User: How does this starting nanobody sit on its target, a bacterial VapC family toxin from a type II toxin-antitoxin system?

Target: MKTKRLLDSYAVLAYLNGEPAAEAVEQAMKDAEDSGSSLLMSEINIGEVYYILSRKRGPEKADYFFDTILKGLPIEGLPVDFSLILQASRLKAKYPLSYADCFAAAQAIRSEASILTGDPEFKAVEELVTIEWLA

Starting design: DVQLVESGGGLVQPGGSLRLSCAASGFTPGTSKMGWFRQAPGKEREFIGSILTFNGKAFYAVSEKGRFTISRDNSKNTLYLQMNSLRPEDTAVYYCAAGNILGEGEEYYYWGQGTLVTVSS

Folding the sequences together gives this model.
């Protein structure tokens, strides 16, 4: 049985910037393609990558990522409905995570997926979801 | 360090075709994109297109009109540029480059020395 894997913004930014974790993210994407599947990612966290790139590199780079690069990556964006917002909000009320990380955690729980990240904040939810640490 | 060596340039008649090759060696972490550029005499260097190394997905400059195709040998670090329907204005030195995913400019750290393509009657 294949375990689904979900990326947060940390993982994608590491890949895009060529950070040390990029090699592990590339391998995860290659493994997904080889098995005919995709890595998961909340659309909230895709938006997080967008605004971080827009701030640091300018809106043209962020648009290039969103319109061109992302479509060439084996990443399935997961939409946000109101029930997910409530689930993420309950996590925010209970755990010391940013709101965006609560969406990643809520999406992973709903999808029965592990989270692939190096963001240490996710240690707070290890009792709820499997974390695959990048660094 | 990554080392890039272009080959396949030469003289070709208008309407002809040519395939350029770029042999890559010494690949390092964080070098996840390769690309083709050209520079005609007296003009600035022009981006043609790029390819992601892990899956071979190619992306082309907005100005590219579909005459050029970028591909990569899955088993080798060899990048190709297939050029069809060549015109005199395609005369330029063609460069292979490698770098990071984002951007069209300074995200390329390694450059070949170029191969000359001349399109003339």

Expert: All structures and binding changes here are computed predictions, not laboratory measurements. Numbering is sequential along each chain, rather than by an antibody scheme.

The nanobody covers a mostly helical surface. In CDR2, its F54 lies against target Y15, M29, L73 and P74, while its N55 hydrogen-bonds to target E33 and the G72 backbone. Binder K57 rests on target G72, and binder F59 on target T68 and I69.

In CDR3, I101 meets target Y15, L16 and I69; binder L102 meets target L16 and L53; and binder E107 forms salt bridges with target R57 and K61. S32 in CDR1 touches target Y15.

User: Does mutating the binder from F to T at position 54 reduce its affinity?

Expert: Yes, predicted affinity decreases. The ring of F54 lies against target Y15, M29, L73 and P74, whereas the threonine design has no reliable placement. Threonine is probably too small and polar to cover this patch. The starting design remains the parent sequence, the base for further mutations.

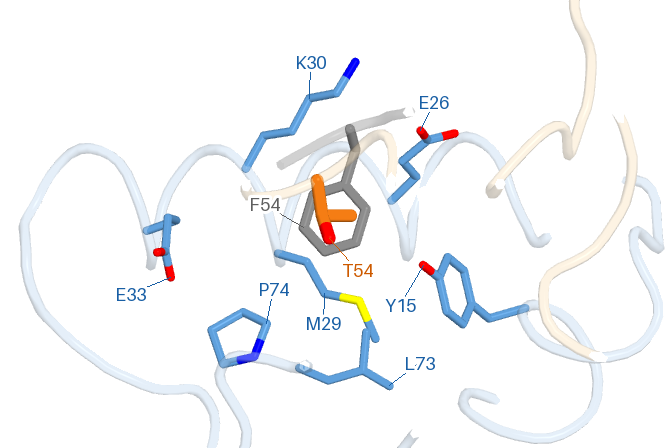
F to T at position 54, with the old side chain gray, the new one orange, and target residues including Y15, M29, L73 and P74 blue. Each close-up shows one of several predicted models, with close polar atoms joined by dashes; some don't hold up in repeat predictions, and the text doesn't count them.

User: Is N to R at position 55, with N to W at position 100, expected to increase affinity?

Expert: No; a decrease is expected. In the parent sequence, N55 bonds to target E33 and G72, while binder N100 grazes target L16, N17 and G18. The new design's position is uncertain. Either bulky replacement could be responsible, and neither is kept.

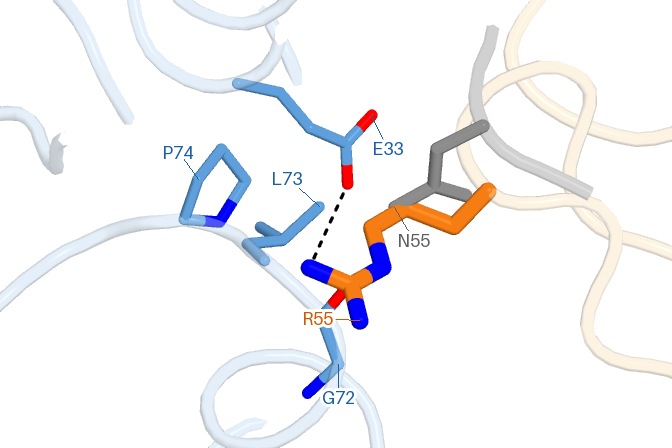
N to R at position 55, beside target E33, G72, L73 and P74.

User: If we swap in F to Y at position 59, does the binder hold on any differently?

Expert: Not really; the predicted hold is about the same. Both rings rest on target T68 and I69, suggesting that the added hydroxyl is tolerated but contributes little. F59 stays.

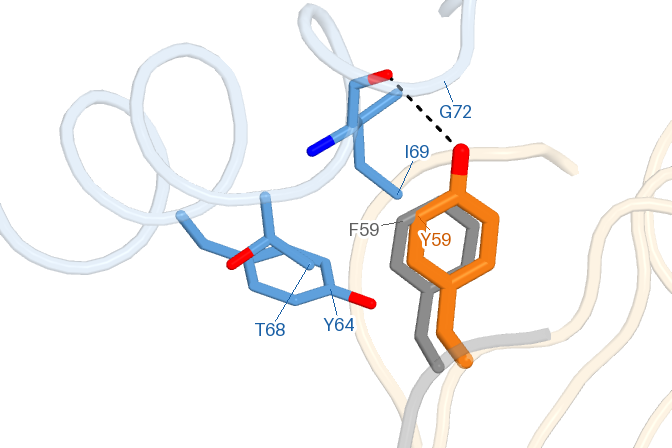
F to Y at position 59, beside target T68 and I69.

User: Compared with the parent sequence, does I to V at position 101 improve binding?

Expert: Yes, predicted binding improves greatly. Valine keeps isoleucine's contacts with target Y15, L16 and I69, and hydrogen bonds appear elsewhere: binder S32 to target E26, binder K33 to target Y64, and binder N100 to the target's L16 backbone. Being one carbon smaller but still hydrophobic, valine may let the surrounding loops settle closer. This design becomes the parent sequence.

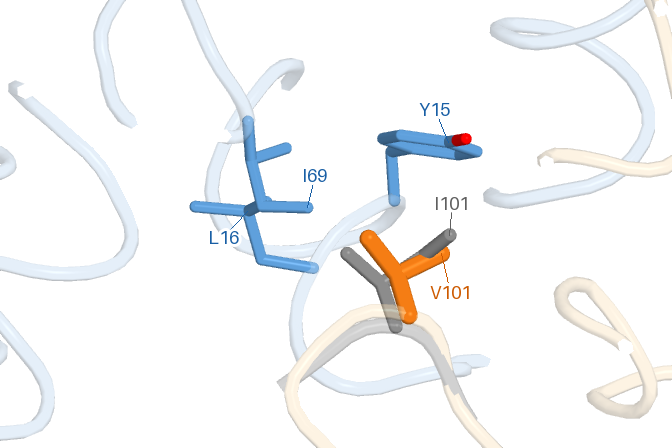
I to V at position 101, beside target Y15, L16 and I69.

User: Tell me whether E to R at position 104 improves affinity.

Expert: No, computed affinity is steady. Arginine keeps the contact with target Y64 but loses glutamate's salt bridge to target K61. Binder N100 gains a hydrogen bond to target R57, and binder L102 trades target K61 for R57 and F65. These changes may cancel out, and the parent sequence is unchanged.

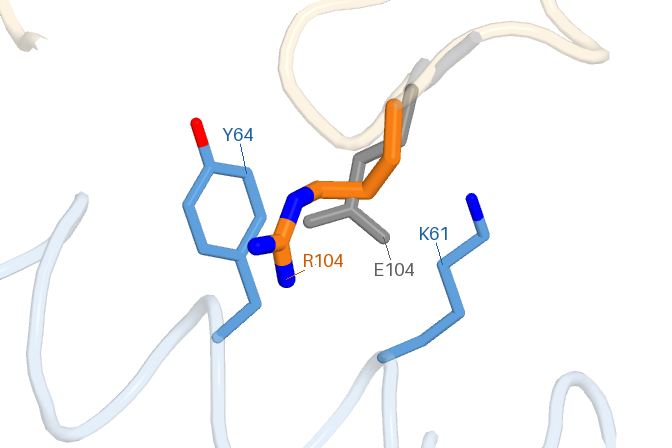
E to R at position 104, beside target K61 and Y64.

User: Does N to K at position 55, with V to Y at position 101, reduce affinity?

Expert: Yes, predicted affinity falls sharply, and no dependable binding arrangement emerges. Lysine may fail to reproduce asparagine's bonds to target E33 and G72, and tyrosine may crowd valine's spot against target Y15, L16 and I69. The effects cannot be separated, and both mutations are dropped.

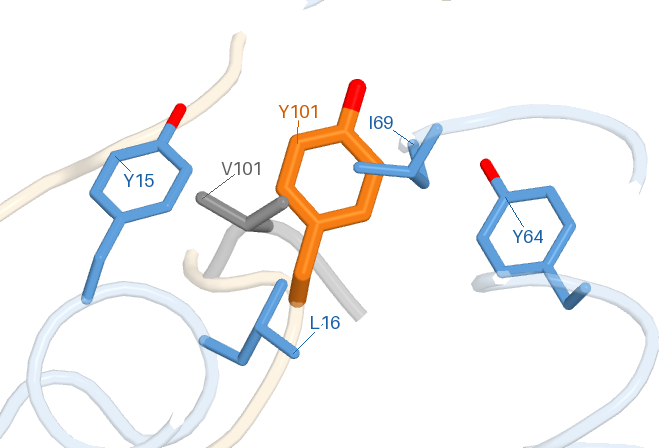
V to Y at position 101, overlaid on the parent's pose near target Y15, L16, Y64 and I69.

User: Is F to R at position 54 expected to increase affinity?

Expert: No; a large decrease is expected. F54 in this parent sequence touches target Y15, E26, M29, K30, L73 and P74, while the arginine design cannot be placed reliably. Despite the nearby glutamate, a charged side chain probably suits the patch's nonpolar center poorly. F54 stays.

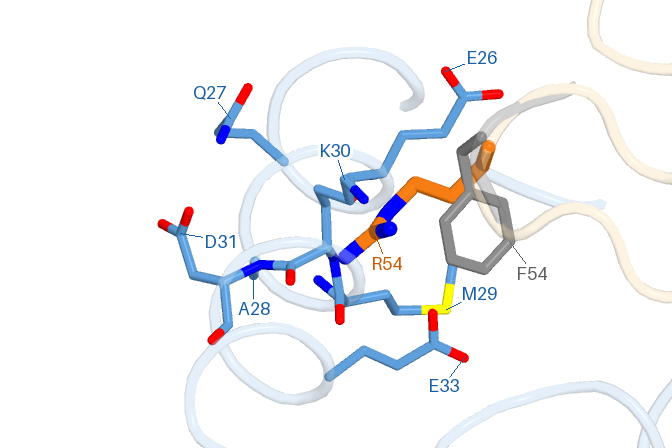
F to R at position 54, overlaid on the parent's pose near target E26, M29, K30 and E33.

User: With V to S at position 101, does the binder hold on any differently?

Expert: Yes, it is predicted to lose much of its hold. Valine nestles against target Y15, L16 and I69, but serine leaves the complex ill-defined. Small size alone seems insufficient: this spot probably needs nonpolar surface too. V101 stays.

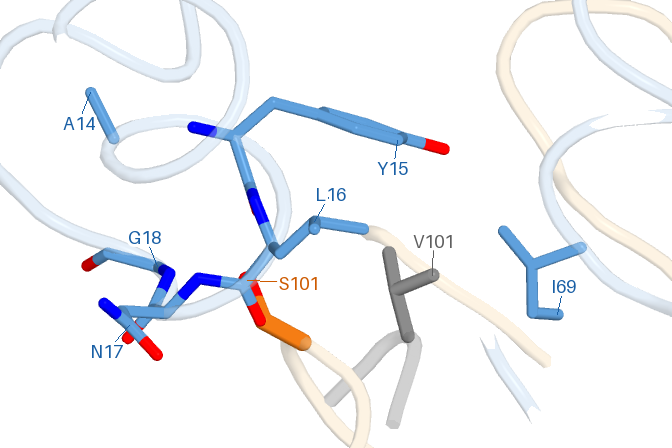
V to S at position 101, overlaid on the parent's pose near target Y15, L16 and I69.

User: Against the parent sequence, does G to S at position 103, with E to R at position 104, improve binding?

Expert: Yes, modelled binding improves. Serine brushes target Y64, where glycine has no consistent contact. Arginine stays against Y64 without glutamate's salt bridge to target K61, and binder N100 loses its bond to the target's L16 backbone. These contacts do not explain the gain. Since arginine alone makes little difference, serine probably matters, by itself or with arginine, perhaps by restraining the loop. Both mutations enter the parent sequence.

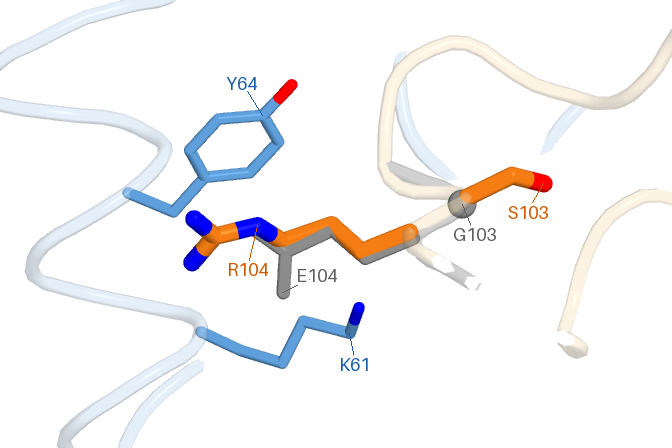
G to S at position 103 and E to R at position 104, beside target K61 and Y64.

User: Does L to N at position 52, with F to L at position 59, improve affinity?

Expert: No, predicted affinity drops steeply, with no clear docking position. Binder L52 only skims target Y15, G72 and L73, while binder F59 covers target T68 and I69. Losing the ring may weaken that packing, or asparagine may unsettle CDR2. Neither mutation is kept.

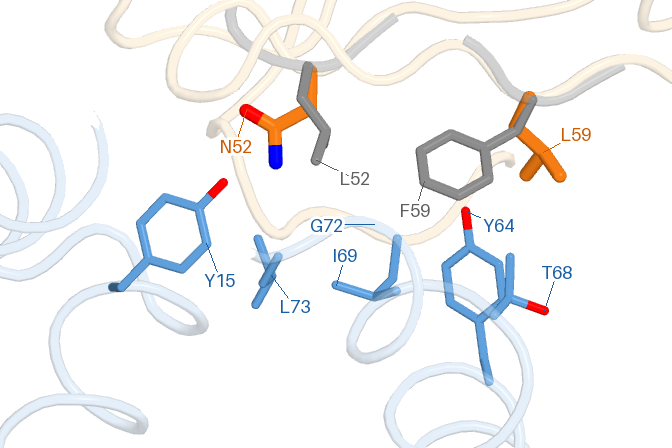
L to N at position 52 and F to L at position 59, overlaid on the parent's pose near target Y15, T68, I69 and L73.

User: Does R to K at position 104 reduce affinity?

Expert: No, predicted affinity seems steady. Lysine leans on target Y64 as arginine does, and binder F59 adds a contact with target G72. Either long, positive side chain appears to serve. R104 stays.

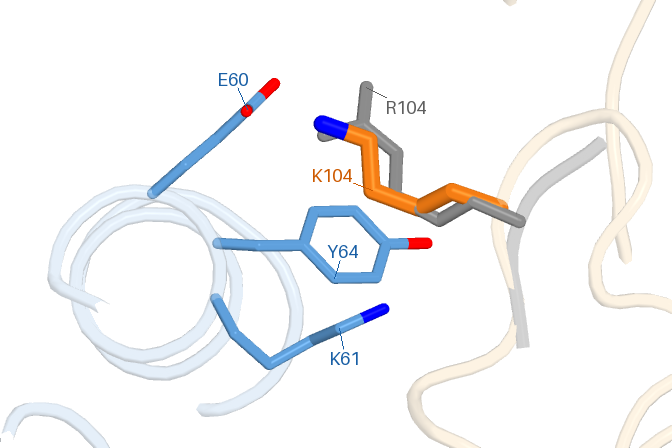
R to K at position 104, beside target E60, K61 and Y64.

User: Is F to L at position 59, with L to V at position 102, expected to increase affinity?

Expert: No; a large decrease is expected. Binder F59 covers target T68 and I69, while binder L102 reaches target L16, L53 and K61, also bonding to K61 through its own backbone. With both side chains smaller, the placement is unreliable. Lost hydrophobic packing at either site could explain this, and both mutations are set aside.

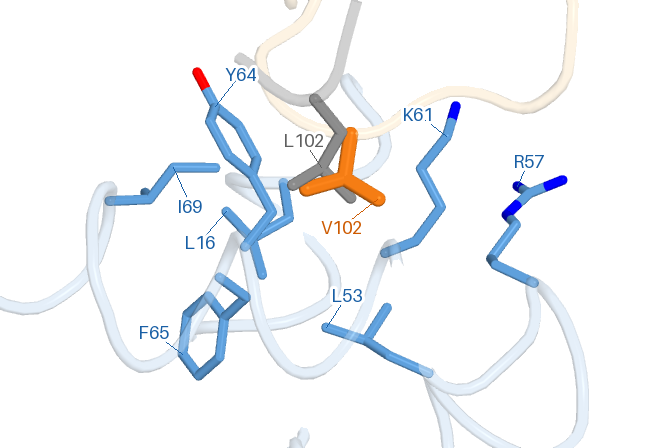
L to V at position 102, beside target L16, L53, K61 and F65.

User: If we swap in L to P at position 52 and F to M at position 54, does the hold change?

Expert: Yes, the computed hold is far weaker, and the new contacts are uncertain. Binder L52 has little direct contact, but proline could distort CDR2. Flexible methionine may also cover target Y15, M29 and L73 less well than a flat ring. Neither can be singled out, and neither is kept.

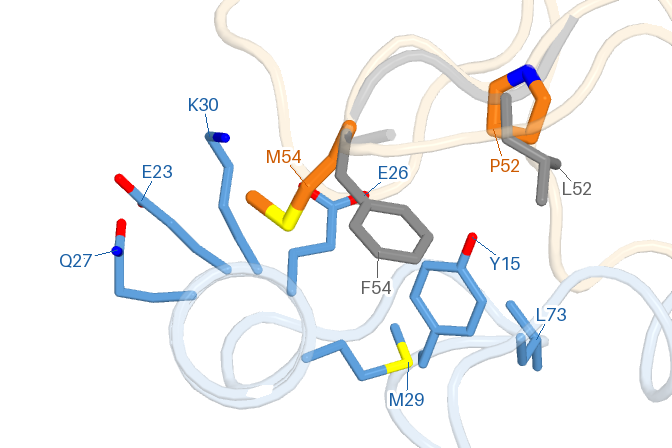
L to P at position 52 and F to M at position 54, overlaid on the parent's pose near target Y15, E26, M29 and L73.

User: Compared with the parent sequence, does L to Q at position 102 improve binding?

Expert: No, predicted binding declines greatly. Leucine fits against target L16, L53 and K61, whereas glutamine yields no convincing complex. Its polar amide is probably costly to bury beside the target's leucines. L102 stays.

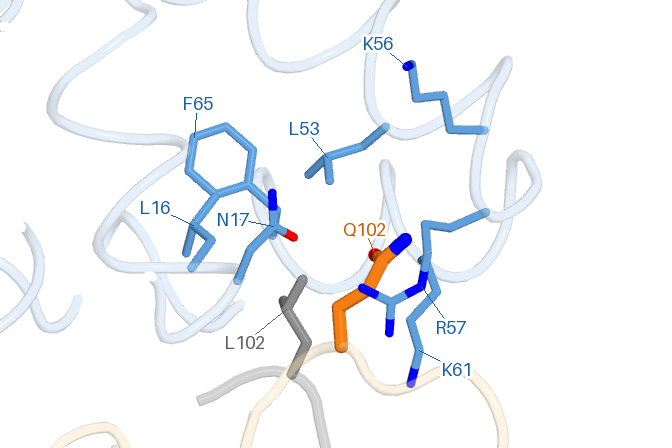
L to Q at position 102, overlaid on the parent's pose near target L16, L53 and K61.

User: Tell me whether S to L at position 32 improves affinity.

Expert: No, modelled affinity is steady. Serine lightly touches target Y15 and E26; leucine sits more fully on Y15, and binder F59 picks up target G72. The extra contact brings no evident benefit, so S32 stays.

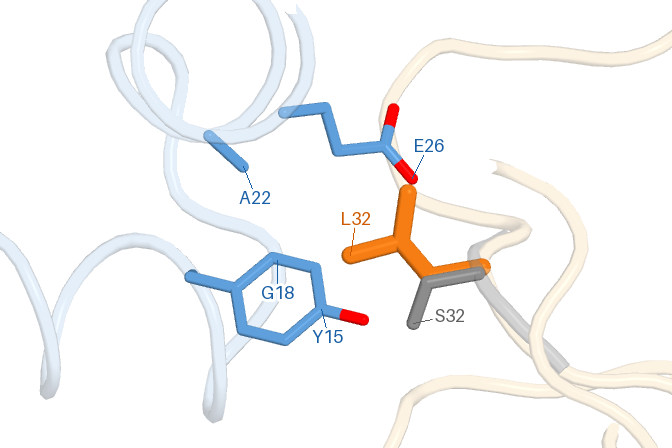
S to L at position 32, beside target Y15 and E26.

User: Does N to Q at position 55 reduce affinity?

Expert: Yes, predicted affinity decreases sharply. Asparagine bonds to both target E33 and the G72 backbone, while the glutamine design finds no settled position. The amide is the same, so the extra carbon probably pushes it out of register with those partners. N55 stays.

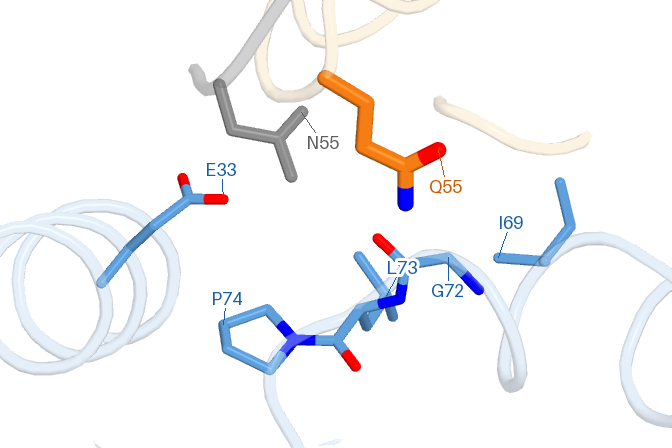
N to Q at position 55, beside target E33 and G72.

User: Is N to E at position 55 expected to increase affinity?

Expert: No; a large decrease is expected, with no trustworthy placement. Glutamate is longer than asparagine and, when charged, cannot donate hydrogen bonds to target E33 or the G72 backbone. It may also repel E33. The mutation is dropped.

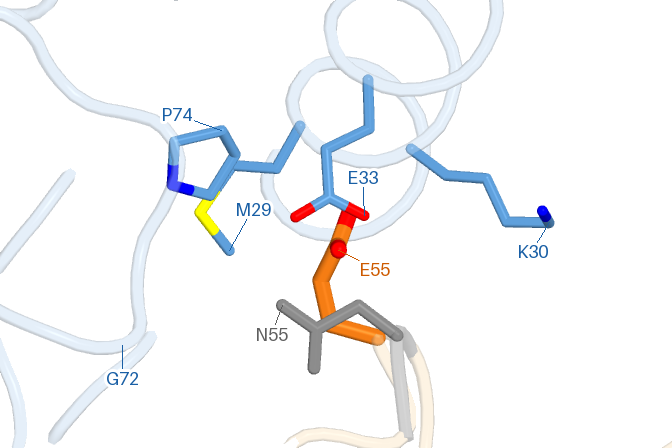
N to E at position 55, overlaid on the parent's pose near target K30, E33 and G72.

User: Which design comes out best overall?

Expert: The best carries I to V at position 101, G to S at position 103 and E to R at position 104. It is predicted to bind far better than the starting design, with moderate confidence in the modelled interface.

Final design: DVQLVESGGGLVQPGGSLRLSCAASGFTPGTSKMGWFRQAPGKEREFIGSILTFNGKAFYAVSEKGRFTISRDNSKNTLYLQMNSLRPEDTAVYYCAAGNVLSRGEEYYYWGQGTLVTVSS

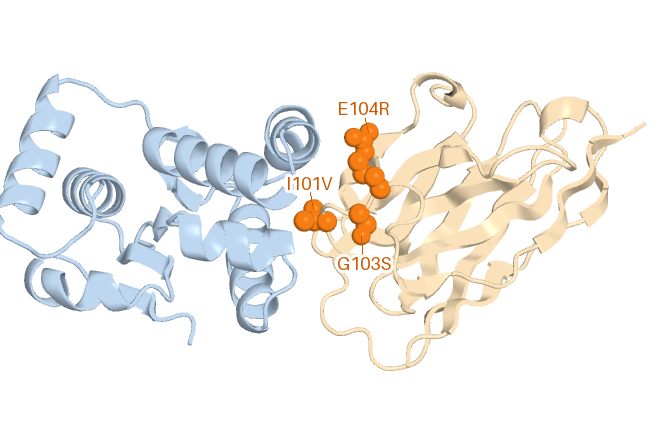
The whole final complex, with the target pale blue, the binder pale orange, and side chains that differ from the start as orange spheres.

User: What does this target want from a binder?

Expert: The predictions favor closely fitted hydrophobic side chains: phenylalanine at binder position 54 against target Y15, M29, L73 and P74; compact valine at 101 against target Y15, L16 and I69; and leucine at 102 against target L16 and L53. They also favor asparagine at 55, whose short amide links target E33 to the G72 backbone. At 59, either phenylalanine or tyrosine suits target T68 and I69; leucine there appears only in paired mutations, both much worse.

Serine at binder position 103 is favored together with arginine or lysine at 104, beside target Y64, and position 32 accepts serine or leucine. Binder K33 bonds to target Y64, binder K57 touches target G72, and binder E107 pairs with target K61, though no mutation tests their importance.

The predictions argue against polar or charged replacements at 54, 101 and 102, and against longer side chains at 55. Size deserves as much care as chemistry, since a single carbon at 55 or 101 greatly changes predicted binding.